Nanobody mutants against a cytidine deaminase from Halobacteriales

Target, cytidine deaminase (the sequence may be one domain of it): MDVQPPPSDAELLTDPGQRLVEHAREATETAFDPEHFDGAHMVGAAVRTTDGDVFTGVSQPAGVGRASVCAEPSALSAARIAGADGFAASAAVRHPLPDEDREFEVVSACGVCRELLCDYDESCAVIFPTTDGPRKAPVESLLPTRHW
Binder, a nanobody, starting design: DVQLVESGGGLVNPGGSLRLSCAASGRTLSTYTVGWFRQAPGKEREFVVAIDPFGLTLDAVSLEGRFTISRDNAKNTVYLQINSLRPEDTAVYYCASFLTGGGYLSPRPERYDYWGQGTLVTVSS

Co-folded model of the target and the binder:
Amino acid sequence: MDVQPPPSDAELLTDPGQRLVEHAREATETAFDPEHFDGAHMVGAAVRTTDGDVFTGVSQPAGVGRASVCAEPSALSAARIAGADGFAASAAVRHPLPDEDREFEVVSACGVCRELLCDYDESCAVIFPTTDGPRKAPVESLLPTRHW
Amino acid sequence: DVQLVESGGGLVNPGGSLRLSCAASGRTLSTYTVGWFRQAPGKEREFVVAIDPFGLTLDAVSLEGRFTISRDNAKNTVYLQINSLRPEDTAVYYCASFLTGGGYLSPRPERYDYWGQGTLVTVSS
């Protein structure tokens, strides 16, 4: 099975995108707990609203895997509580685990987070990794054949 | 309620450095996002930099990293370090805050609930 290419409208990051990645990294760097579940809050997320506000969140592990929560939903919820009307961009970064010799890595939003972002703002740019470095595209471009 | 008092302004030569202070009373700043704004004569108020309770920062890209914010919760004070001062940095500098608990940074002046009186920085030409 061939790997699907990135959306045709994917773009390289500009300075605001790089800063948003840094905010996502800082969120998990701040909250990471190596003792809880051997690495709780391993993913940090940052969302920038169309008004320029930045909100961060971290992932929540659970003993029952279905109860685990991605990083983006908490940032989105805080933004909505603050009155945000639209979302300009989202980024997520993975913290290395205690037994890893790895760097922080940009990661893609999962399908659940893509759906949530799209429900609020189809044009929100989602940052994701590529072999040539992080790129961004509107979240709707990452949900092909969406009809709901 | 939080009361904020800026200090440290004055006349400086181009290329110099200056550290502004924002001291708070009434409540601790430990759960507040604190931002620095500036306003040159005849211009609109401009975002400079902000710091949240966790130490996360947001800075204006146009200022090229010459402005560094820090907080000292024990002294209930936030600082703005301004390096490589230029004549265009001449402005009244304001600190401002809003209660957040962390994870929320804003460049928008209308988000901030409490404002200081401002301190004037003049960079000679």
């Amino acid at each position: 099975m061939d790997v699907q290419p990135p959306p045709s409208d994917a773009e390289l990051l500009t300075d605001p995108g790089q800063r948003l990645v840094e905010h996502a990294r800082e969120a998990t760097e701040t909250a990471f707990d190596p003792e809880h579940f051997d690495g709780a809050h391993m993913v940090g997320a940052a969302v920038r609203t169309t008004d320029g506000d930045v909100f961060t969140g971290v992932s929540q592990p659970a003993g029952v895997g279905r109860a685990s929560v991605c990083a983006e939903p908490s940032a989105l919820s805080a933004a909505r509580i603050a009155g945000a009307d639209g979302f300009a961009a989202s980024a997520a970064v993975r913290h290395p685990l205690p037994d890893e010799d790895r760097e922080f890595e940009v990661v893609s939003a999962c399908g659940v987070c893509r759906e949530l972002l799209c429900d609020y703002d189809e044009s929100c740019a989602v940052i994701f990794p590529t072999t040539d470095g992080p790129r961004k595209a509107p979240v709707e471009s990452l949900l092909p054949t969406r009809h709901w | 309620d939080v009361q904020l008092v800026e200090s440290g302004g004055g006349l400086v030569n181009p290329g110099g450095s200056l550290r502004l202070s924002c001291a708070a009373s009434g409540r601790t700043l430990s759960t507040y996002t604190v931002g620095w704004f500036r306003q040159a004569p005849g211009k609109e108020r401009e975002f400079v930099v902000a710091i949240d309770p966790f130490g996360l920062t947001l800075d204006a890209v146009s200022l090229e990293g010459r402005f560094t914010i820090s907080r000292d919760n024990a002294k209930n004070t936030v600082y703005l370090q301004i390096n490589s001062l230029r004549p265009e940095d001449t402005a009244v500098y304001y600190c401002a805050s809003f209660l957040t608990g962390g994870g929320y940074l804003s460049p928008r002046p209308e988000r901030y609930d409490y404002w200081g009186q401002g301190t004037l920085v003049t960079v000679s030409s």

The structures and the binding effects reported here are all computed, and however plausible they look, none has been measured. Residues are numbered sequentially along each chain, not by an antibody scheme.

1. Mutant L56F+L58N+D59S, compared with the starting design, is predicted to be far worse. All three positions lie in CDR2. In the starting design, binder L56 packs against target E26, L58 only grazes R19 and G52, and D59 forms a salt bridge with R19. The mutant is not placed with confidence, so no replacement contacts can be read. One possible factor is L58N, which puts a polar amide where an apolar side chain sits at the edge of the interface, but the three mutations are not separated. The starting design remains the best design so far.

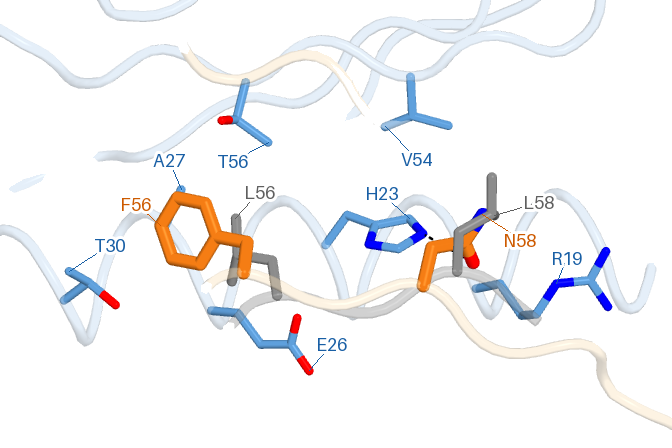
Close-up of L56F and L58N near target residues R19, H23, E26, A27, T30, V54 and T56, with the old side chains gray, the new ones orange and the target's residues blue. Throughout, dashed lines are the polar contacts of just the one model drawn; the text counts only contacts that most of the models share.

2. Carrying G55S+T57S+Y104W+L105V, the binder is predicted to attach to the target more firmly. In CDR3, W104 keeps everything Y104 had: a hydrogen bond to target D53 and packing on D53, F55 and A82. V105 keeps the backbone pairing with V54. In CDR2, the backbone hydrogen bond of residue 57 moves from R19 to H23, while S55, like G55, has no steady contact. The unchanged L56 now also packs on A27 and T56, and L58 on V54. The larger aromatic surface of tryptophan may help, though the gain belongs to the four mutations together. This mutant becomes the best design so far.

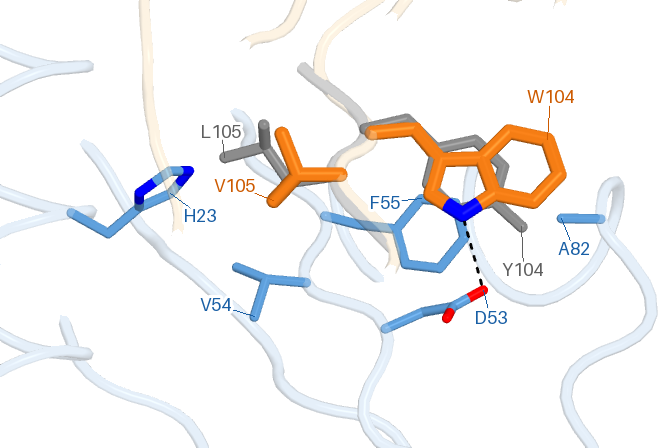
Close-up of Y104W and L105V, with target residues H23, D53, V54, F55 and A82.

3. With F54E+D59E+G103V+R108K in place, binding is predicted to fall sharply. Before the change, F54 brushes target T30, D59 holds R19 through a salt bridge, G103 pairs backbone to backbone with T56, and R108 packs on D51 and forms a salt bridge with D53. None of these contacts can be confirmed in the mutant, whose position on the target is uncertain. D59E and R108K both preserve charge, so a simple loss of charge does not explain the result. G103V adds bulk where glycine has no side chain, which may disturb the pairing with T56. The best design so far is unchanged.

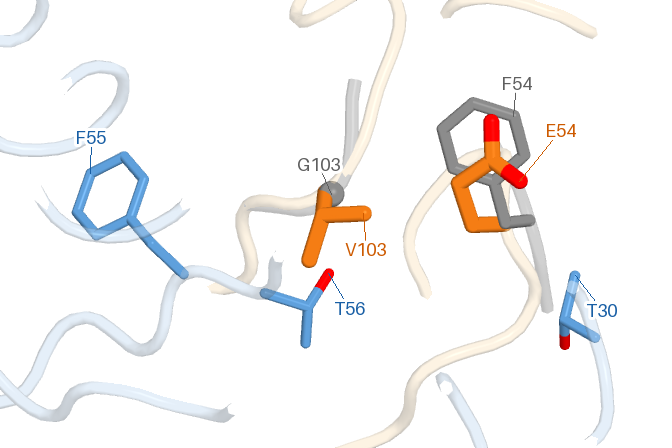
Close-up of G103V and F54E, laid onto the earlier design's pose, with target residues T30, F55 and T56.

4. Mutant F54V+S57P+S106K, compared with the best design so far, is predicted to be far worse. F54 touches target T30 only lightly, the backbone of S57 hydrogen-bonds to H23, and S106 in CDR3 hydrogen-bonds to D53. The model gives no reliable placement for the mutant, so the fate of each contact is unknown. Proline is more rigid than serine, and at position 57 it may disturb the backbone bond to H23. Lysine at 106 has a charge opposite to that of D53, yet this does not rescue the combination. The mutant is not carried forward.

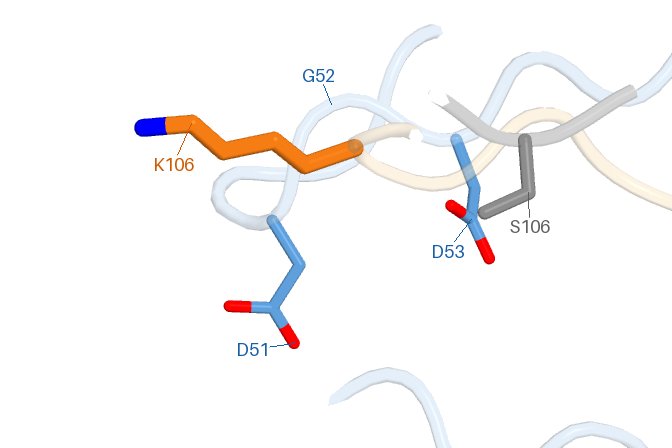
Close-up of S106K, laid onto the earlier design's pose, with target residues D51, G52 and D53.

5. Carrying L56K+S57R+D59G+S106Y, the binder is predicted to attach to the target much less firmly. L56 previously packs on target H23, E26, A27 and T56, next to the S57 backbone bond to H23 and the D59 salt bridge with R19. S106 adds a hydrogen bond to D53. With the mutations, the computed complex is too uncertain to show what replaces them. S57R brings a positive charge close to R19, also positive, and that repulsion may contribute. The best design so far stays in place.

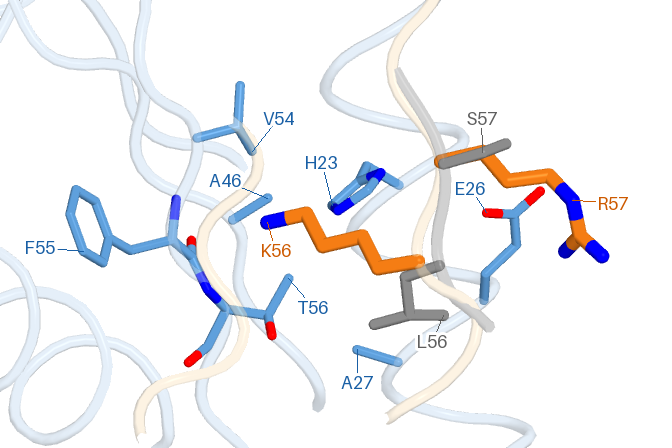
Close-up of L56K and S57R, laid onto the earlier design's pose, with target residues H23, E26, A27, A46, V54, F55 and T56.

6. With L58Q+G103F+W104Y in place, binding is predicted to fall sharply. L58 packs on target V54, G103 pairs with the backbone of T56, and W104 covers D53, F55 and A82 while hydrogen-bonding to D53. The mutant's pose is not trustworthy enough to trace these contacts. W104Y restores the residue of the starting design, which makes the same contacts there, so it is unlikely to account for so large a drop by itself. The bulk of phenylalanine at 103 is a more likely problem, though L58Q cannot be excluded. The mutant is set aside.

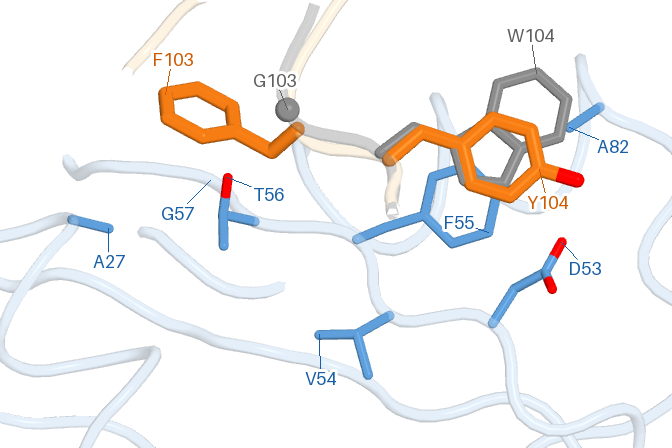
Close-up of W104Y and G103F, laid onto the earlier design's pose, with target residues A27, D53, V54, F55, T56, G57 and A82.

7. Mutant D59N+V105T+S106A+R108L, compared with the best design so far, is predicted to be far worse. The original residues supply two salt bridges, D59 with target R19 and R108 with D53, as well as the V105 backbone pairing with V54 and the S106 hydrogen bond to D53. No dependable arrangement emerges for the mutant. R108L removes a positive charge from a spot beside the acidic D51 and D53, a plausible source of the loss, but with four mutations at once the share of each is unknown. The best design so far does not change.

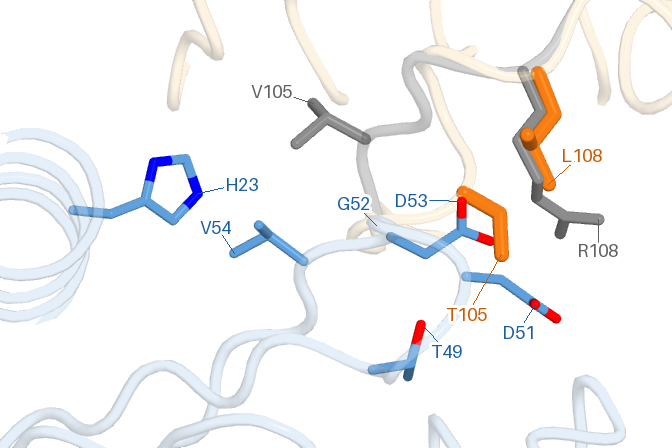
Close-up of R108L and V105T, laid onto the earlier design's pose, with target residues H23, T49, D51, G52, D53 and V54.

8. Carrying F54L+L56G+S57F, the binder is predicted to attach to the target more firmly. L54 packs on target T30, where F54 made only slight contact. G56 gives up the packing of L56 on H23, E26, A27 and T56 but gains a backbone hydrogen bond to E26. F57 keeps the backbone bond to H23 and adds packing on R19. Elsewhere, V105 gains contact with H23 and L58 loses V54. An aromatic ring can stack well against an arginine side chain, so F57 may be important here, although the mutations act together. This mutant is now the best design so far.

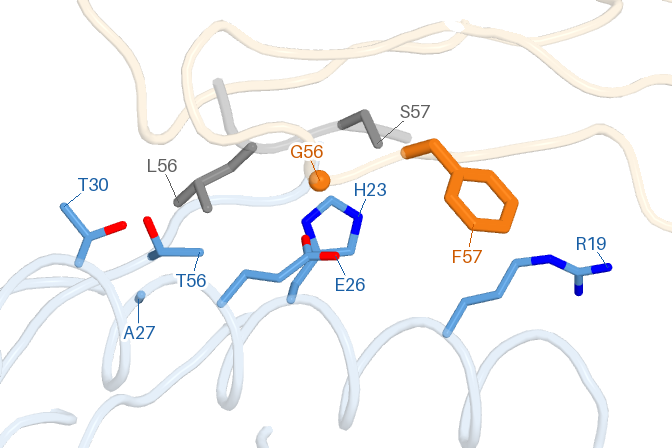
Close-up of L56G and S57F, with target residues R19, H23, E26, A27, T30 and T56.

9. With P53I+D59P+G101S in place, binding is predicted to rise. Only position 59 has a steady target contact: the D59 salt bridge with R19 gives way to packing of P59 on the same residue. I53 in CDR2 and S101 in CDR3 touch the target no more steadily than the residues they replace. The apolar ring of proline may lie well against the carbon chain of R19, which would explain how a lost salt bridge can be tolerated. The contacts do not show whether I53 or S101 helps. This mutant replaces the previous one as the best design so far.

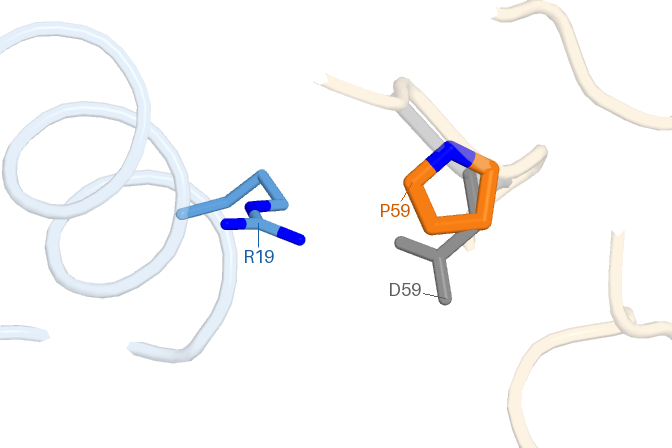
Close-up of D59P, with target residue R19.

10. Mutant D52Y+L54M+F57T, compared with the best design so far, is predicted to be far worse. Before the change, D52 barely reaches target H23, L54 packs on A27 and T30, and F57 packs on R19 while its backbone bonds to H23. The mutant's placement is unclear, so its new contacts remain unknown. Threonine is smaller than phenylalanine and lacks its ring, so F57T probably covers R19 less well. D52Y and L54M may also contribute. The best design so far is retained.

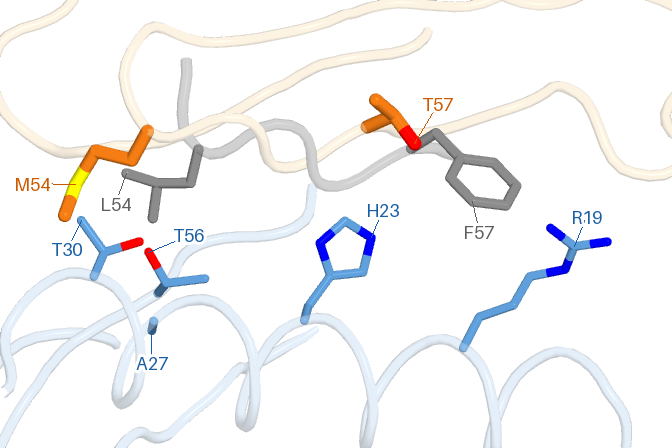
Close-up of L54M and F57T, with target residues R19, H23, A27, T30 and T56.

11. Carrying D52E+P59T+V105N, the binder is predicted to attach to the target much less firmly. D52 has little contact to lose, but P59 packs on target R19, and V105 both packs on V54 and pairs with its backbone. None of this is recovered with confidence in the mutant. V105N sets a polar amide against the apolar side chain of V54, a likely mismatch, though P59T changes a contact residue too. The mutant is not carried forward.

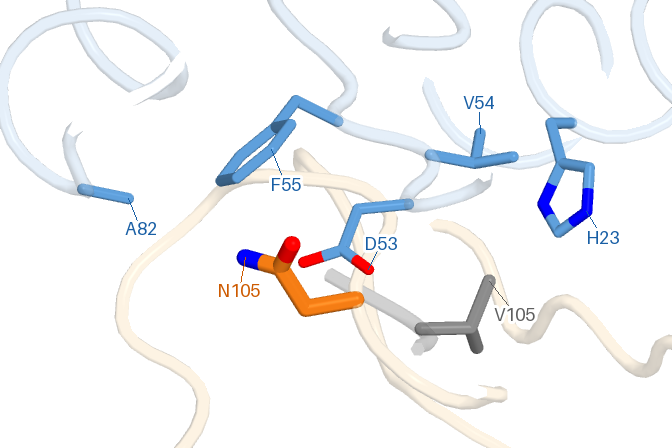
Close-up of V105N, laid onto the earlier design's pose, with target residues H23, D53, V54, F55 and A82.

12. With L54F+S55K+R108K in place, binding is predicted to fall sharply, yet most contacts survive. F54 still packs on target T30 but loses A27. K55, like S55, only skims E26. K108 packs on D51 and forms salt bridges with both D51 and D53, where R108 has one with D53 alone. The contacts therefore do not explain the size of the drop, and the lost packing on A27 is at most a partial clue. The best design so far stands.

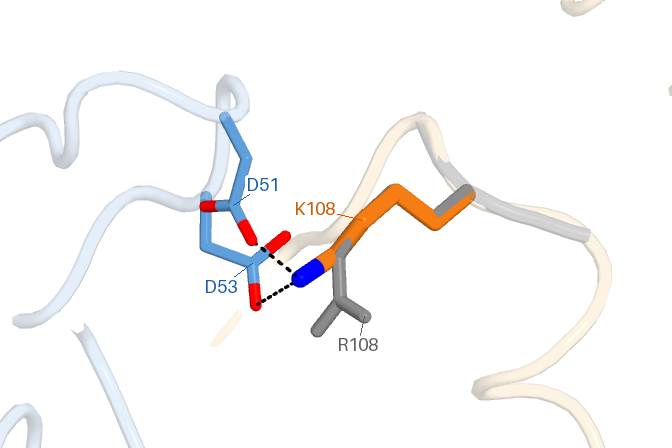
Close-up of R108K, with target residues D51 and D53.

13. Mutant G56S+F57V+P59A, compared with the best design so far, is predicted to be far worse. S56 gains hydrogen bonds to target H23 and E26, where G56 has only light contact. V57, however, loses both the packing on R19 and the backbone bond to H23, and A59 has no steady contact in place of P59's packing on R19. The smaller side chains at 57 and 59 probably leave R19 less covered, and the new hydrogen bonds do not make up for it. The best design so far is kept.

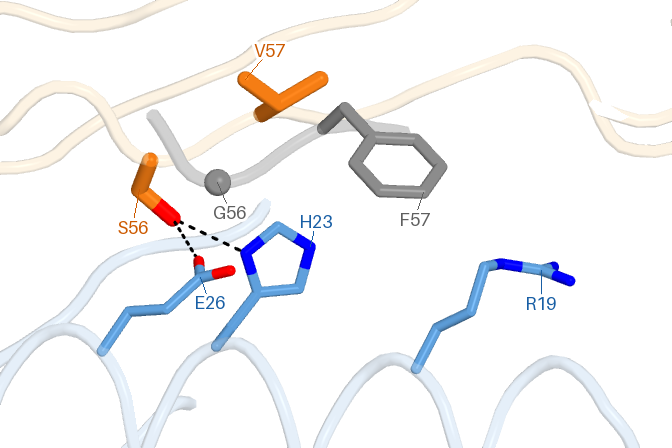
Close-up of F57V and G56S, with target residues R19, H23 and E26.

14. Carrying L54F+F57M+P107A, the binder is predicted to attach to the target much less firmly. F54 packs on target A27 and T30 just as L54 does. M57 keeps the backbone bond to H23 but loses R19, and A107 barely meets D53, where P107 packs on G52 and D53. The salt bridge of R108 shifts from D53 to D51, R111 forms one with D53, and G103 still bonds to T56. Losing the aromatic ring over R19 may matter, but P107A also costs contact. The mutant is rejected.

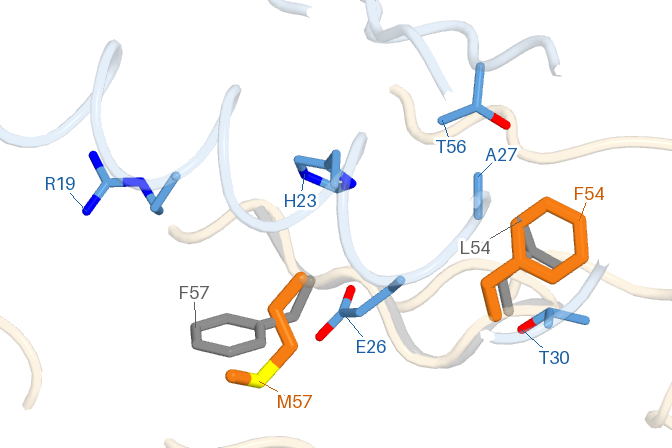
Close-up of L54F and F57M, with target residues R19, H23, E26, A27, T30 and T56.

15. With L54D+F57L+P107G in place, binding is predicted to fall sharply. The mutations replace L54 on target A27 and T30, F57 on R19, and P107 on G52 and D53. The mutant has no well-defined pose from which to judge what remains. L54D places a negative charge where an apolar side chain meets A27, which is probably unfavorable, while F57L and P107G may add to the loss. The best design so far is again unchanged.

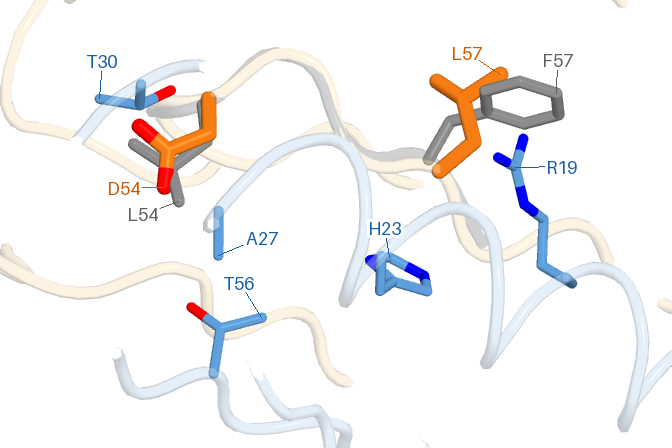
Close-up of L54D and F57L, laid onto the earlier design's pose, with target residues R19, H23, A27, T30 and T56.

The best design overall is the mutant that introduces P53I+D59P+G101S, together with the mutations carried forward before it. It is predicted to bind far better than the starting design, and its modelled interface is confident.

Final design: DVQLVESGGGLVNPGGSLRLSCAASGRTLSTYTVGWFRQAPGKEREFVVAIDILSGFLPAVSLEGRFTISRDNAKNTVYLQINSLRPEDTAVYYCASFLTSGGWVSPRPERYDYWGQGTLVTVSS

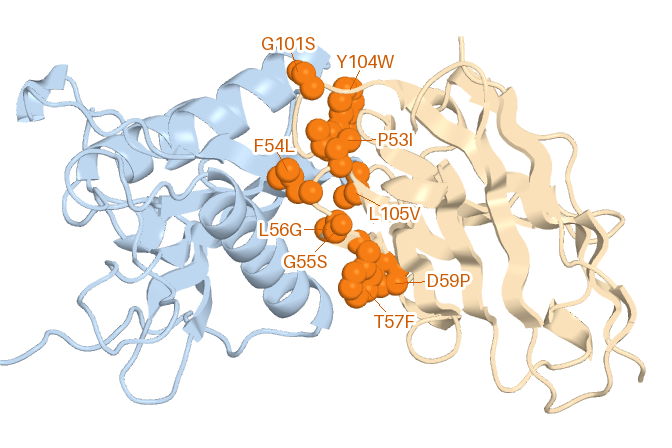
The whole final complex, with the target pale blue, the binder pale orange and the side chains that differ from the start shown as orange spheres.

For this target, the predictions favor a binder that covers a helical face with CDR2 and pairs with an exposed strand through CDR3. On the helix, they favor leucine at 54 against A27 and T30, phenylalanine at 57 and proline at 59 over R19, and a small residue at 56. Acidic residues at 54 and non-aromatic ones at 57 appear only in losing combinations once the better contacts are set aside for them. Charge at 59 looks dispensable, since proline replaces aspartate in a winning mutant.

On the strand, the predictions favor glycine at 103 beside T56, a broad aromatic at 104 over D53, F55 and A82, and valine at 105 against V54. Serine at 106, proline at 107 and arginine at 108 complete the contacts with G52, D53 and D51. Bulky residues at 103, polar ones at 105 and the loss of positive charge at 108 are best avoided. Most of these cautions come from combined mutations, so they remain provisional. Lysine at 108 shows the limit of reading contacts alone: it keeps its salt bridges, yet the mutants that carry it are predicted to be far worse.